The target was the putative bacterial HTH-type transcriptional regulator YybR.

Target sequence: MKKCNPQDEIEAFACPVAFTVDVIGGKWKSLILFHLMSGTKRFNELRRLIPDITQRMLTLQLRELETDGVIHREIYREVPPKVEYSLTALGDSLAPLVSAMREWGAVHERTILELRRSAICDDKLESLA

Starting binder sequence: HFLFDEFFEDLFYQMYQLYRFFKPSGQFNERAFIRLFRFRLRRRLRILREIDRDDDIELLDYY

Backbone model:
Amino acid sequence: MKKCNPQDEIEAFACPVAFTVDVIGGKWKSLILFHLMSGTKRFNELRRLIPDITQRMLTLQLRELETDGVIHREIYREVPPKVEYSLTALGDSLAPLVSAMREWGAVHERTILELRRSAICDDKLESLA
Amino acid sequence: HFLFDEFFEDLFYQMYQLYRFFKPSGQFNERAFIRLFRFRLRRRLRILREIDRDDDIELLDYY
């Protein structure tokens, strides 16, 4: 009987930090959560707030967050349909973490970008080979 | 040639972030990491199939 075994997933996460990264990591999820902290959003509102994400990638990210219980997806089957996304209670508990990420980024962004620029310039000279 | 599909690139990026946490004190558990990667790939494929079934209802909401 080969059912989805939660113990296999639990055993893979030896570190709670790794588990948190599994939930909110990647290119887009923490940014989506940040924008949902200011209130319920419709799909195209999120697209406008995150212009670099494709429509199908945003759909995927939202469905993974919904599957993890972090956001709620509500469909109103009126004409035209309305689809809303909001943080669940579990999602709200992530707000201090996302805020800390934002604050740290605001303080250190310039320093880190300057360090990266130096490294990129060296690599660019080599890539012209 | 489709190794650079954006969904799989996003998955590899996420798994690279997790890799950095599976390397504590020289006790990297490769088998646990591979199992996690396989589980996440299966989950993503399942969700992508569900998205195809929903006919992109999100696009019909043009607000």
């Amino acid at each position: 009987m080969k059912k989805c075994n939660p113990q296999d997933e639990i055993e893979a996460f030896a570190c709670p930090v790794a588990f948190t990264v599994d939930v909110i990591g990647g290119k887009w999820k923490s940014l989506i959560l940040f924008h949902l902290m200011s209130g319920t959003k419709r799909f195209n509102e999120l697209r406008r707030l995150i212009p670099d994400i494709t429509q199908r990638m945003l759909t995927l990210q939202l469905r993974e967050l919904e599957t993890d219980g972090v956001i709620h997806r509500e469909i109103y089957r009126e004409v035209p349909p309305k689809v809303e996304y909001s943080l669940t209670a579990l999602g709200d508990s992530l707000a201090p973490l996302v805020s800390a990420m934002r604050e740290w980024g605001a303080v250190h962004e310039r320093t880190i970008l300057e360090l990266r620029r130096s490294a990129i310039c060296d690599d660019k000279l080599e890539s012209l080979a | 040639h489709f190794l650079f599909d954006e969904f799989f690139e996003d998955l590899f990026y996420q798994m690279y972030q997790l890799y950095r946490f599976f390397k504590p004190s020289g006790q990297f558990n490769e088998r646990a990491f591979i199992r996690l990667f396989r589980f996440r790939l299966r989950r993503r494929l399942r969700i992508l199939r569900e998205i195809d079934r929903d006919d992109d209802i999100e696009l019909l909401d043009y607000y």

All structures and binding effects described here were predicted by computer, not measured in a laboratory.

Against the target, methionine in place of the binder's Glu6, threonine in place of Asp10 and alanine in place of Glu58 made for a worse predicted binder. In the first helix, Glu6 and Asp10 had hydrogen-bonded to target Thr54 and Gln61, while Glu58 in the tail had formed a salt bridge with target Arg73. The variant could not be placed reliably, so its contacts were unknown, and the starting design remained the current lead.

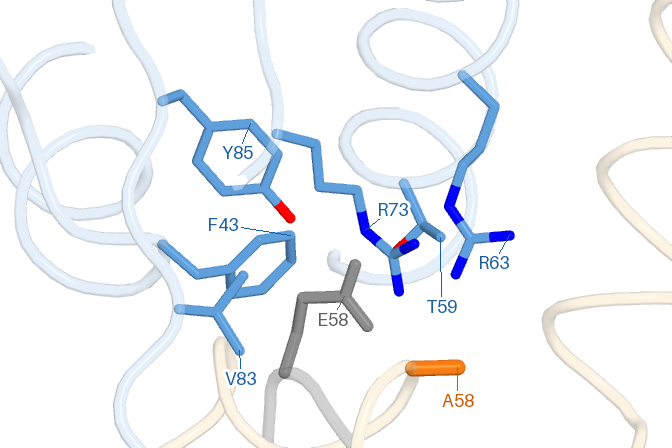
Alanine in place of Glu58, overlaid on the earlier pose near target Phe43, Arg73 and Tyr85, with the old side chain gray, the new orange and target residues blue. The close-ups each come from a single predicted structure, whose polar contacts are dashed; the description keeps to bonds found in a majority of the models.

With isoleucine in place of Phe21 and leucine in place of Tyr62, predicted binding stayed about where it was. Ile21, in the first helix, met only target Ala18, whereas the ring had also covered Val17 and Val21. Leu62 left target Pro80 and grazed Asn44. Neither ring seemed essential, but neither change was kept.

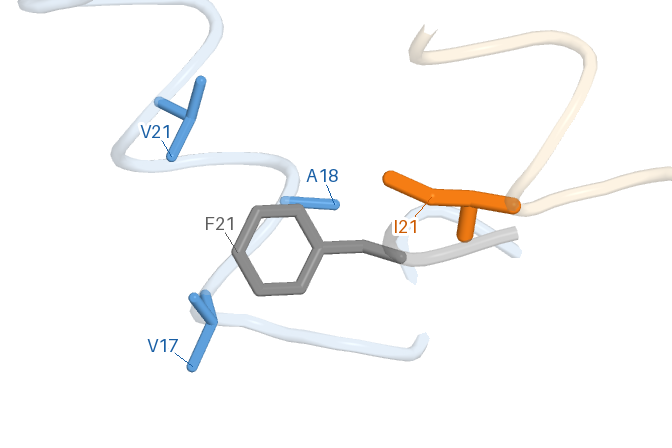
Isoleucine in place of Phe21, beside target Val17, Ala18 and Val21.

After a step that put tryptophan in place of Phe7 and glutamate in place of Tyr63, the binder was expected to bind much as before. Phe7, in the first helix, had rested against target Arg56, Met57 and Leu60; the larger tryptophan only brushed the latter two. Glu63 still lay against target Arg42. The current lead stood.

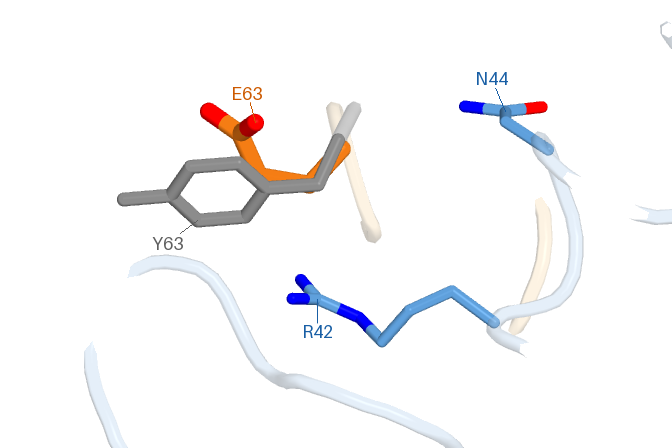
Glutamate in place of Tyr63, near target Arg42 and Asn44.

Glutamate in place of Asp10, isoleucine in place of Phe21 and proline in place of Glu58 made for a better predicted binder. One carbon longer than aspartate, Glu10 kept target Met57 and Gln61 while reaching Trp28 and hydrogen-bonding to the backbone of Lys27. Ile21 met target Ala18 and Val21, and Pro58 gave up the salt bridge to target Arg73. The extra reach may have outweighed that loss, although no change was isolated. All three were carried forward.

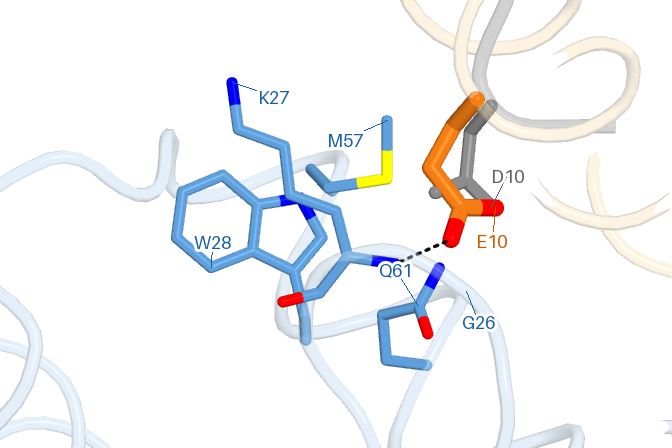
Glutamate in place of Asp10, among target Lys27, Trp28, Met57 and Gln61.

When it came to tyrosine in place of Phe7, methionine in place of Gln17 and lysine in place of Arg44, modelled binding got far worse. Gln17 had hydrogen-bonded to the backbone of target Gly26, and Arg44, in the second helix, had paired with target Glu64. Lysine preserved the charge, but no dependable structure emerged to show what had failed. The changes were dropped.

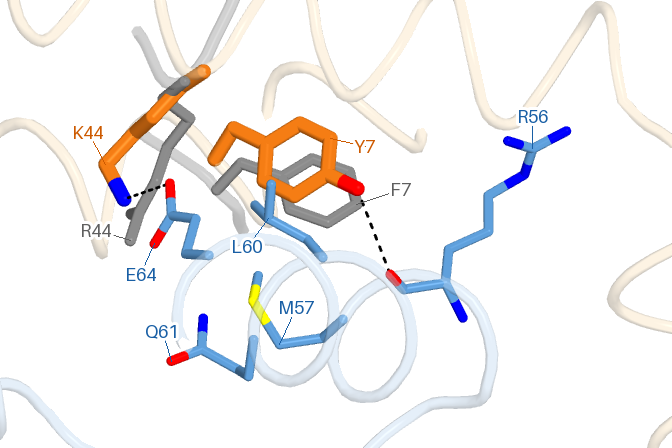
Lysine in place of Arg44 and tyrosine in place of Phe7, near target Met57, Leu60 and Glu64.

With alanine in place of Phe7 and threonine in place of Gln27, the binder was predicted to bind far tighter. Ala7 only skimmed the target residues its ring had covered, and Thr27, in the loop between the helices, newly grazed target Ala14. Binder Asp5 also gained a salt bridge to target Arg56. Removing the ring may have let the binder settle differently, though the threonine could equally have contributed. This design became the current lead.

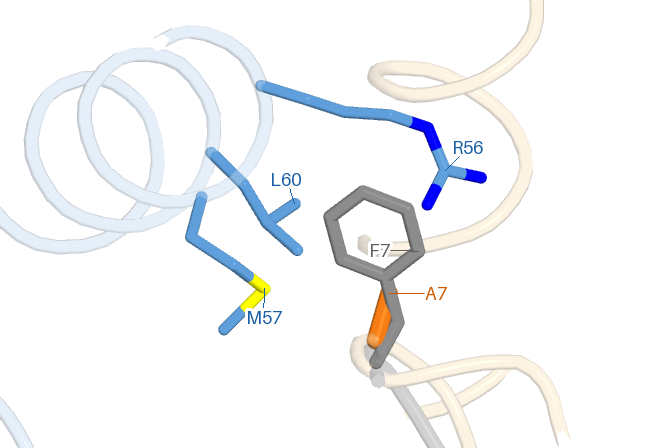
Alanine in place of Phe7, facing target Arg56, Met57 and Leu60.

Histidine in place of Arg44 and tyrosine in place of Ile51 made for a far worse computed binder. Ile51, in the second helix, had nestled against target Arg56, Thr59 and Leu60. Tyrosine might have crowded that site, and the mostly neutral histidine might have forfeited the salt bridge to target Glu64, but the variant's placement was too uncertain to tell. Neither was retained.

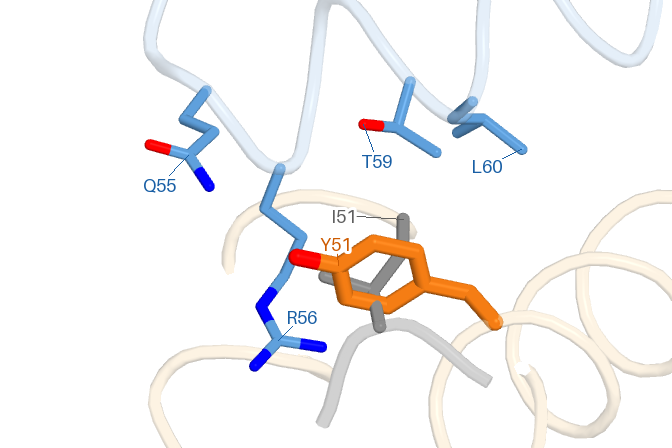
Tyrosine in place of Ile51, near target Arg56, Thr59 and Leu60.

With alanine in place of Pro24 and tyrosine in place of Phe39, predicted binding got better. Position 39, in the second helix, traded target Glu9 for light contact with Thr67 and Asp68, polar neighbours compatible with a hydroxyl. Position 24 made no lasting contact before or after, though alanine may have steadied the first helix. The contacts did not clearly explain the gain. Both changes entered the current lead.

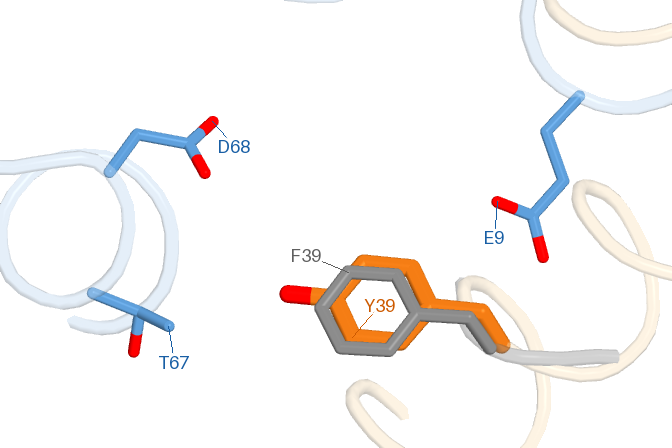
Tyrosine in place of Phe39, with target Glu9, Thr67 and Asp68.

After a step that put proline in place of Ala7 and glutamine in place of Thr27, the binder was expected to bind more loosely. Yet Pro7 sat more firmly against target Met57 and Leu60, and Gln27 added a hydrogen bond to the backbone of target Cys15. These gains did not explain the result; perhaps proline strained the helix. Both were discarded.

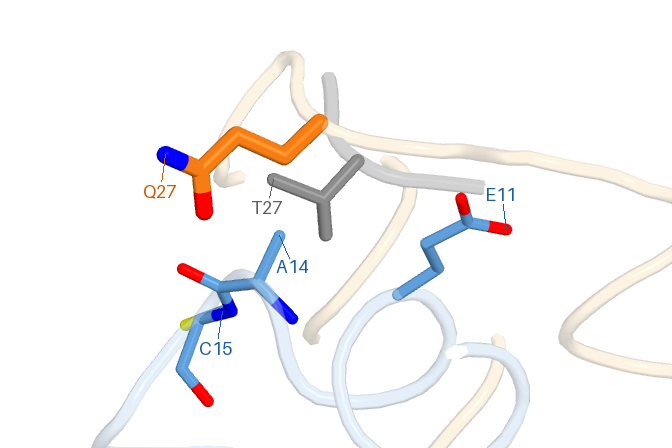
Glutamine in place of Thr27, near target Ala14 and Cys15.

Leucine in place of Ala7 and alanine in place of Arg43 made for a far worse predicted binder. From the second helix, Arg43 had formed salt bridges with target Glu64 and Asp68, and alanine reached neither. Leu7 touched the target as lightly as Ala7 had, so the lost charge pairs seemed the likelier cause. The current lead was unchanged.

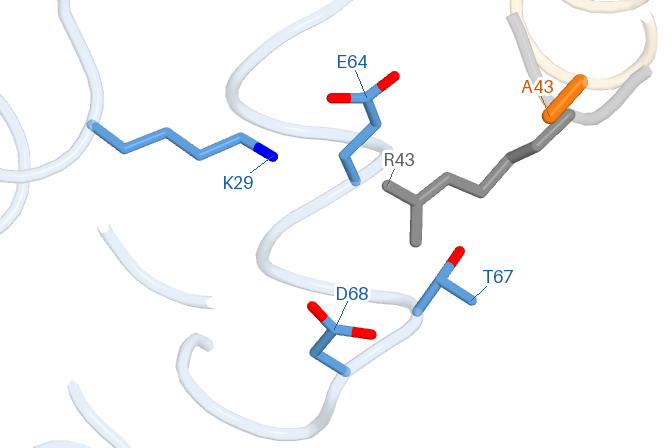
Alanine in place of Arg43, opposite target Glu64, Thr67 and Asp68.

As for isoleucine in place of Asn29 and asparagine in place of Asp61, modelled binding got worse. Loop position 29 stayed clear of the target. In the tail, neutral Asn61 still hydrogen-bonded to target Tyr85 but lost the salt bridges to target Arg63 and Arg73, suggesting that the negative charge mattered. Neither change was kept.

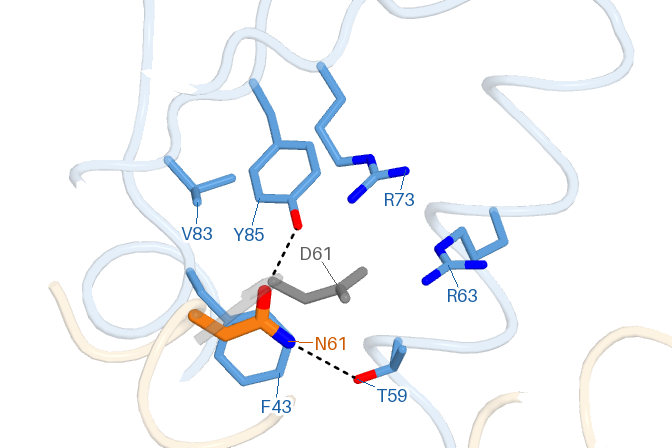
Asparagine in place of Asp61, near target Arg63, Arg73 and Tyr85.

With tyrosine in place of Leu36 and leucine in place of Arg43, the binder was predicted to bind far more loosely. Tyr36, in the second helix, kept target Phe13 and added a hydrogen bond to Asp22. Leu43 retained only target Thr67, and the whole binder shifted. A hydrophobic chain apparently could not stand in for the salt bridges, and the pair was rejected.

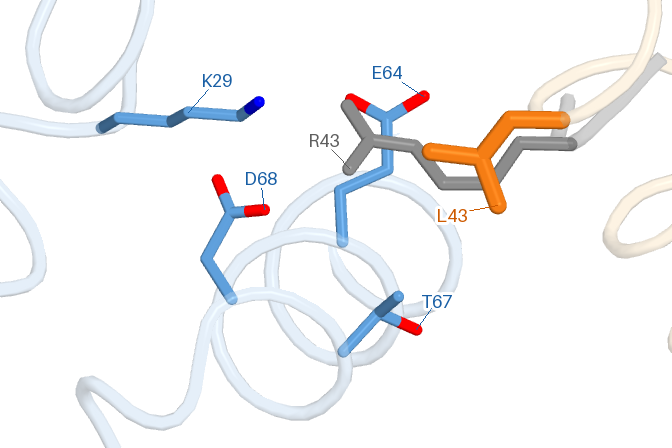
Leucine in place of Arg43, opposite target Glu64, Thr67 and Asp68.

Alanine in place of Leu36 and tryptophan in place of Arg44 made for a far worse computed binder. The short Ala36 lost target Phe13, while Trp44 kept target Leu60 but exchanged the Glu64 salt bridge for a hydrogen bond. Either loss could have been responsible, and the current lead stood.

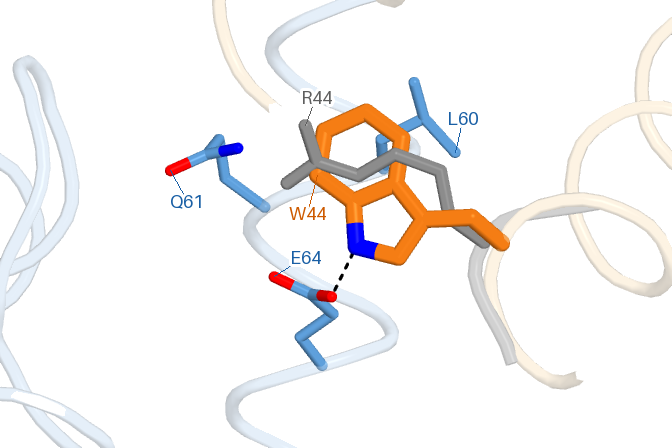
Tryptophan in place of Arg44, beside target Leu60 and Glu64.

When it came to leucine in place of Ile21, tyrosine in place of Ala32 and phenylalanine in place of Leu48, predicted binding got far worse. Leu21 added target Val17. In the second helix, Tyr32 met target Glu11 instead of Ala12, and Phe48 pressed on target Arg56 and Leu60, both of which binder Ile51 lost. The added bulk may have displaced existing packing. None was kept.

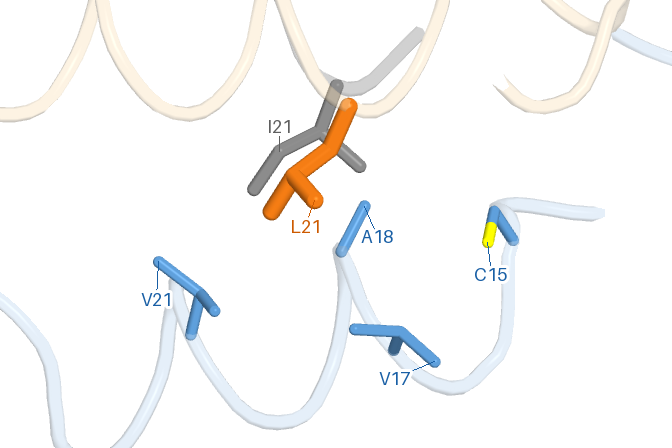
Leucine in place of Ile21, beside target Val17, Ala18 and Val21.

After a step that put methionine in place of Phe22, glutamate in place of Asp61 and glutamine in place of Tyr63, the binder was expected to bind more loosely. Met22 still met target Ala18, and Glu61 kept both salt bridges, though not the backbone hydrogen bond to target Tyr85. Gln63 made only glancing contacts where tyrosine had lain against target Pro80 and Pro81, a plausible cost. All three were dropped.

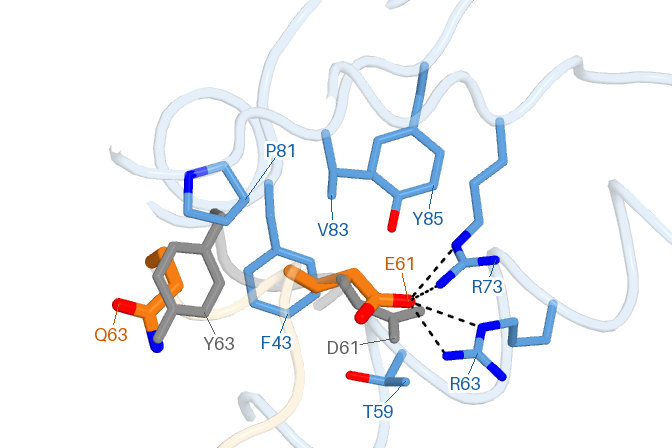
Glutamate in place of Asp61 and glutamine in place of Tyr63, near target Arg63, Arg73, Pro81 and Tyr85.

Glycine in place of Leu36 and arginine in place of Ile51 made for a far worse predicted binder. Glycine, a poor helix former, lost target Phe13. Arg51 lost target Leu60 and brought a positive charge close to target Arg56, probably adding repulsion. Neither was retained.

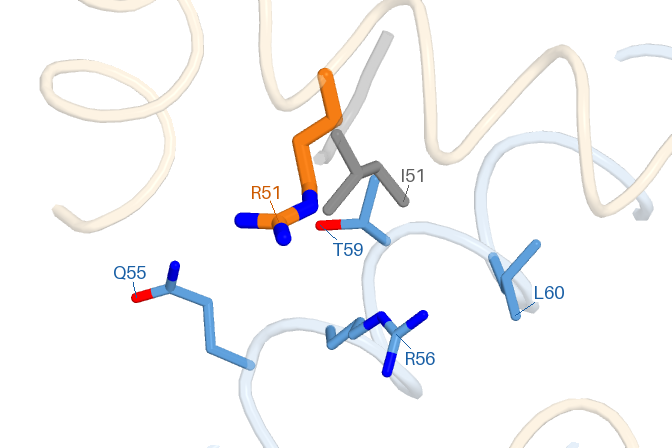
Arginine in place of Ile51, near target Arg56, Thr59 and Leu60.

With tyrosine in place of Asn29 and lysine in place of Arg43, modelled binding got worse. Position 29 again made no lasting contact. Lys43 touched target Thr67 but formed neither salt bridge, suggesting that arginine's reach and forked head mattered as well as its charge. The current lead remained.

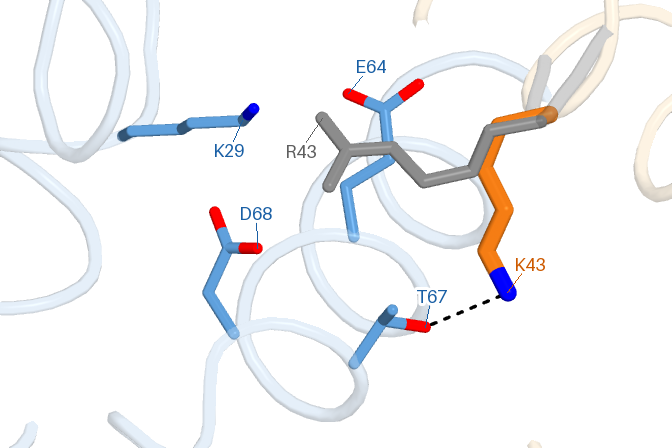
Lysine in place of Arg43, opposite target Glu64, Thr67 and Asp68.

After a step that put serine in place of Thr27 and arginine in place of Tyr63, the binder was predicted to bind more loosely. Lacking threonine's methyl group, Ser27 merely grazed target Ala14. The new arginine kept the backbone hydrogen bond to target Arg42 but lost Pro80 and Pro81. Thinner packing at either site may have been the cause, and both were discarded.

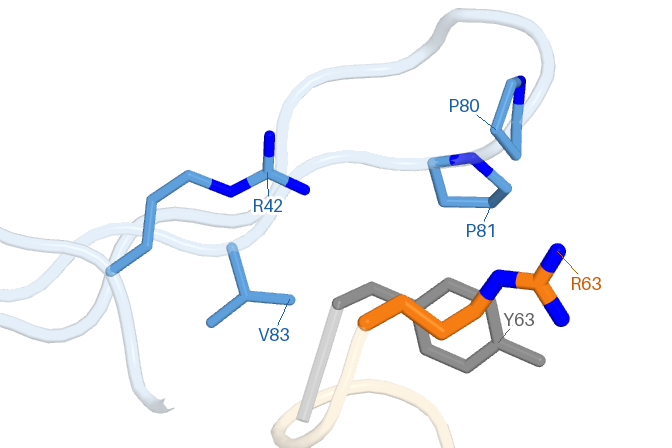
Arginine in place of Tyr63, near target Arg42, Pro80 and Pro81.

Isoleucine in place of Ala7, histidine in place of Gln14 and asparagine in place of Arg44 made for a far worse predicted binder. Ile7 rested against target Met57 and Leu60. His14, in the first helix, hydrogen-bonded to target Asp22 instead of the Val21 backbone, and Asn44 lost the salt bridge to target Glu64. The effects could not be separated, and none of the changes was kept.

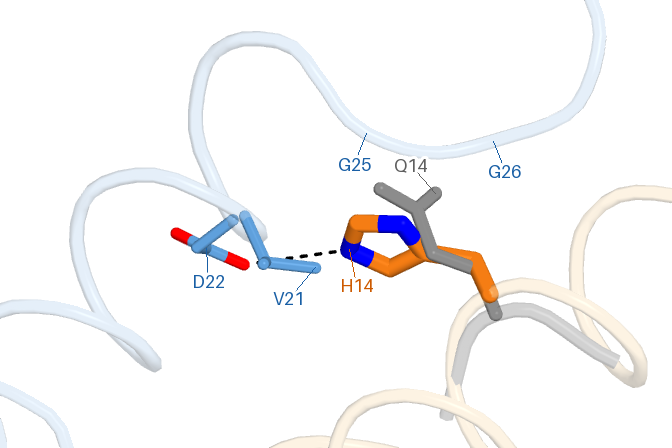
Histidine in place of Gln14, near target Val21, Asp22 and Gly26.

The best design overall came from the eighth step and was predicted to bind far better than the start, with a confidently modelled interface. It carried Ala7, Glu10, Ile21, Ala24, Thr27, Tyr39 and Pro58.

Final binder sequence: HFLFDEAFEELFYQMYQLYRIFKASGTFNERAFIRLFRYRLRRRLRILREIDRDDDIPLLDYY

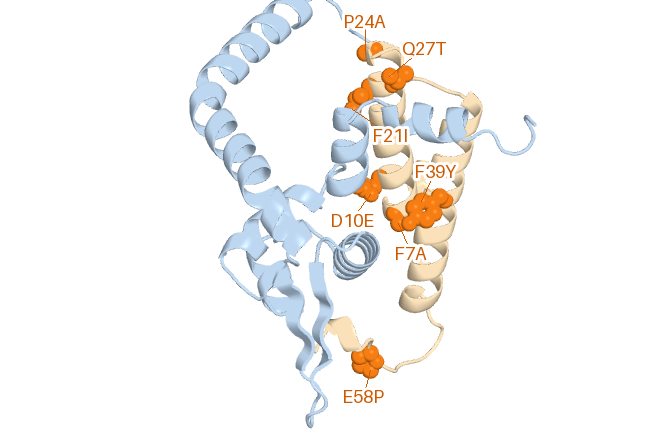
The final complex, with the target pale blue, the binder pale orange and side chains that differ from the start as orange spheres.

Because changes always came in groups, the preferences at single positions were inferences. The predictions most consistently favored arginine at binder positions 43 and 44, facing the acidic patch of target Glu64 and Asp68; every variant that replaced either fared worse, even with lysine. They also favored medium-sized hydrophobic side chains along that helix, with Leu36 on target Phe13 and Ile51 on target Arg56, Thr59 and Leu60.

In the first helix and the following loop, the favored combination was a small Ala7, Glu10 and Gln14 hydrogen-bonding to the target backbone, a hydrophobic residue at 21, and Thr27 against target Ala14. In the tail, it was an acidic Asp61 pairing with target Arg63 and Arg73, and an aromatic Tyr63 against target Pro80 and Pro81. The predictions disfavored designs that removed these salt bridges, shortened Leu36, added aromatic bulk at binder positions 32, 48 or 51, or set a positive charge beside target Arg56.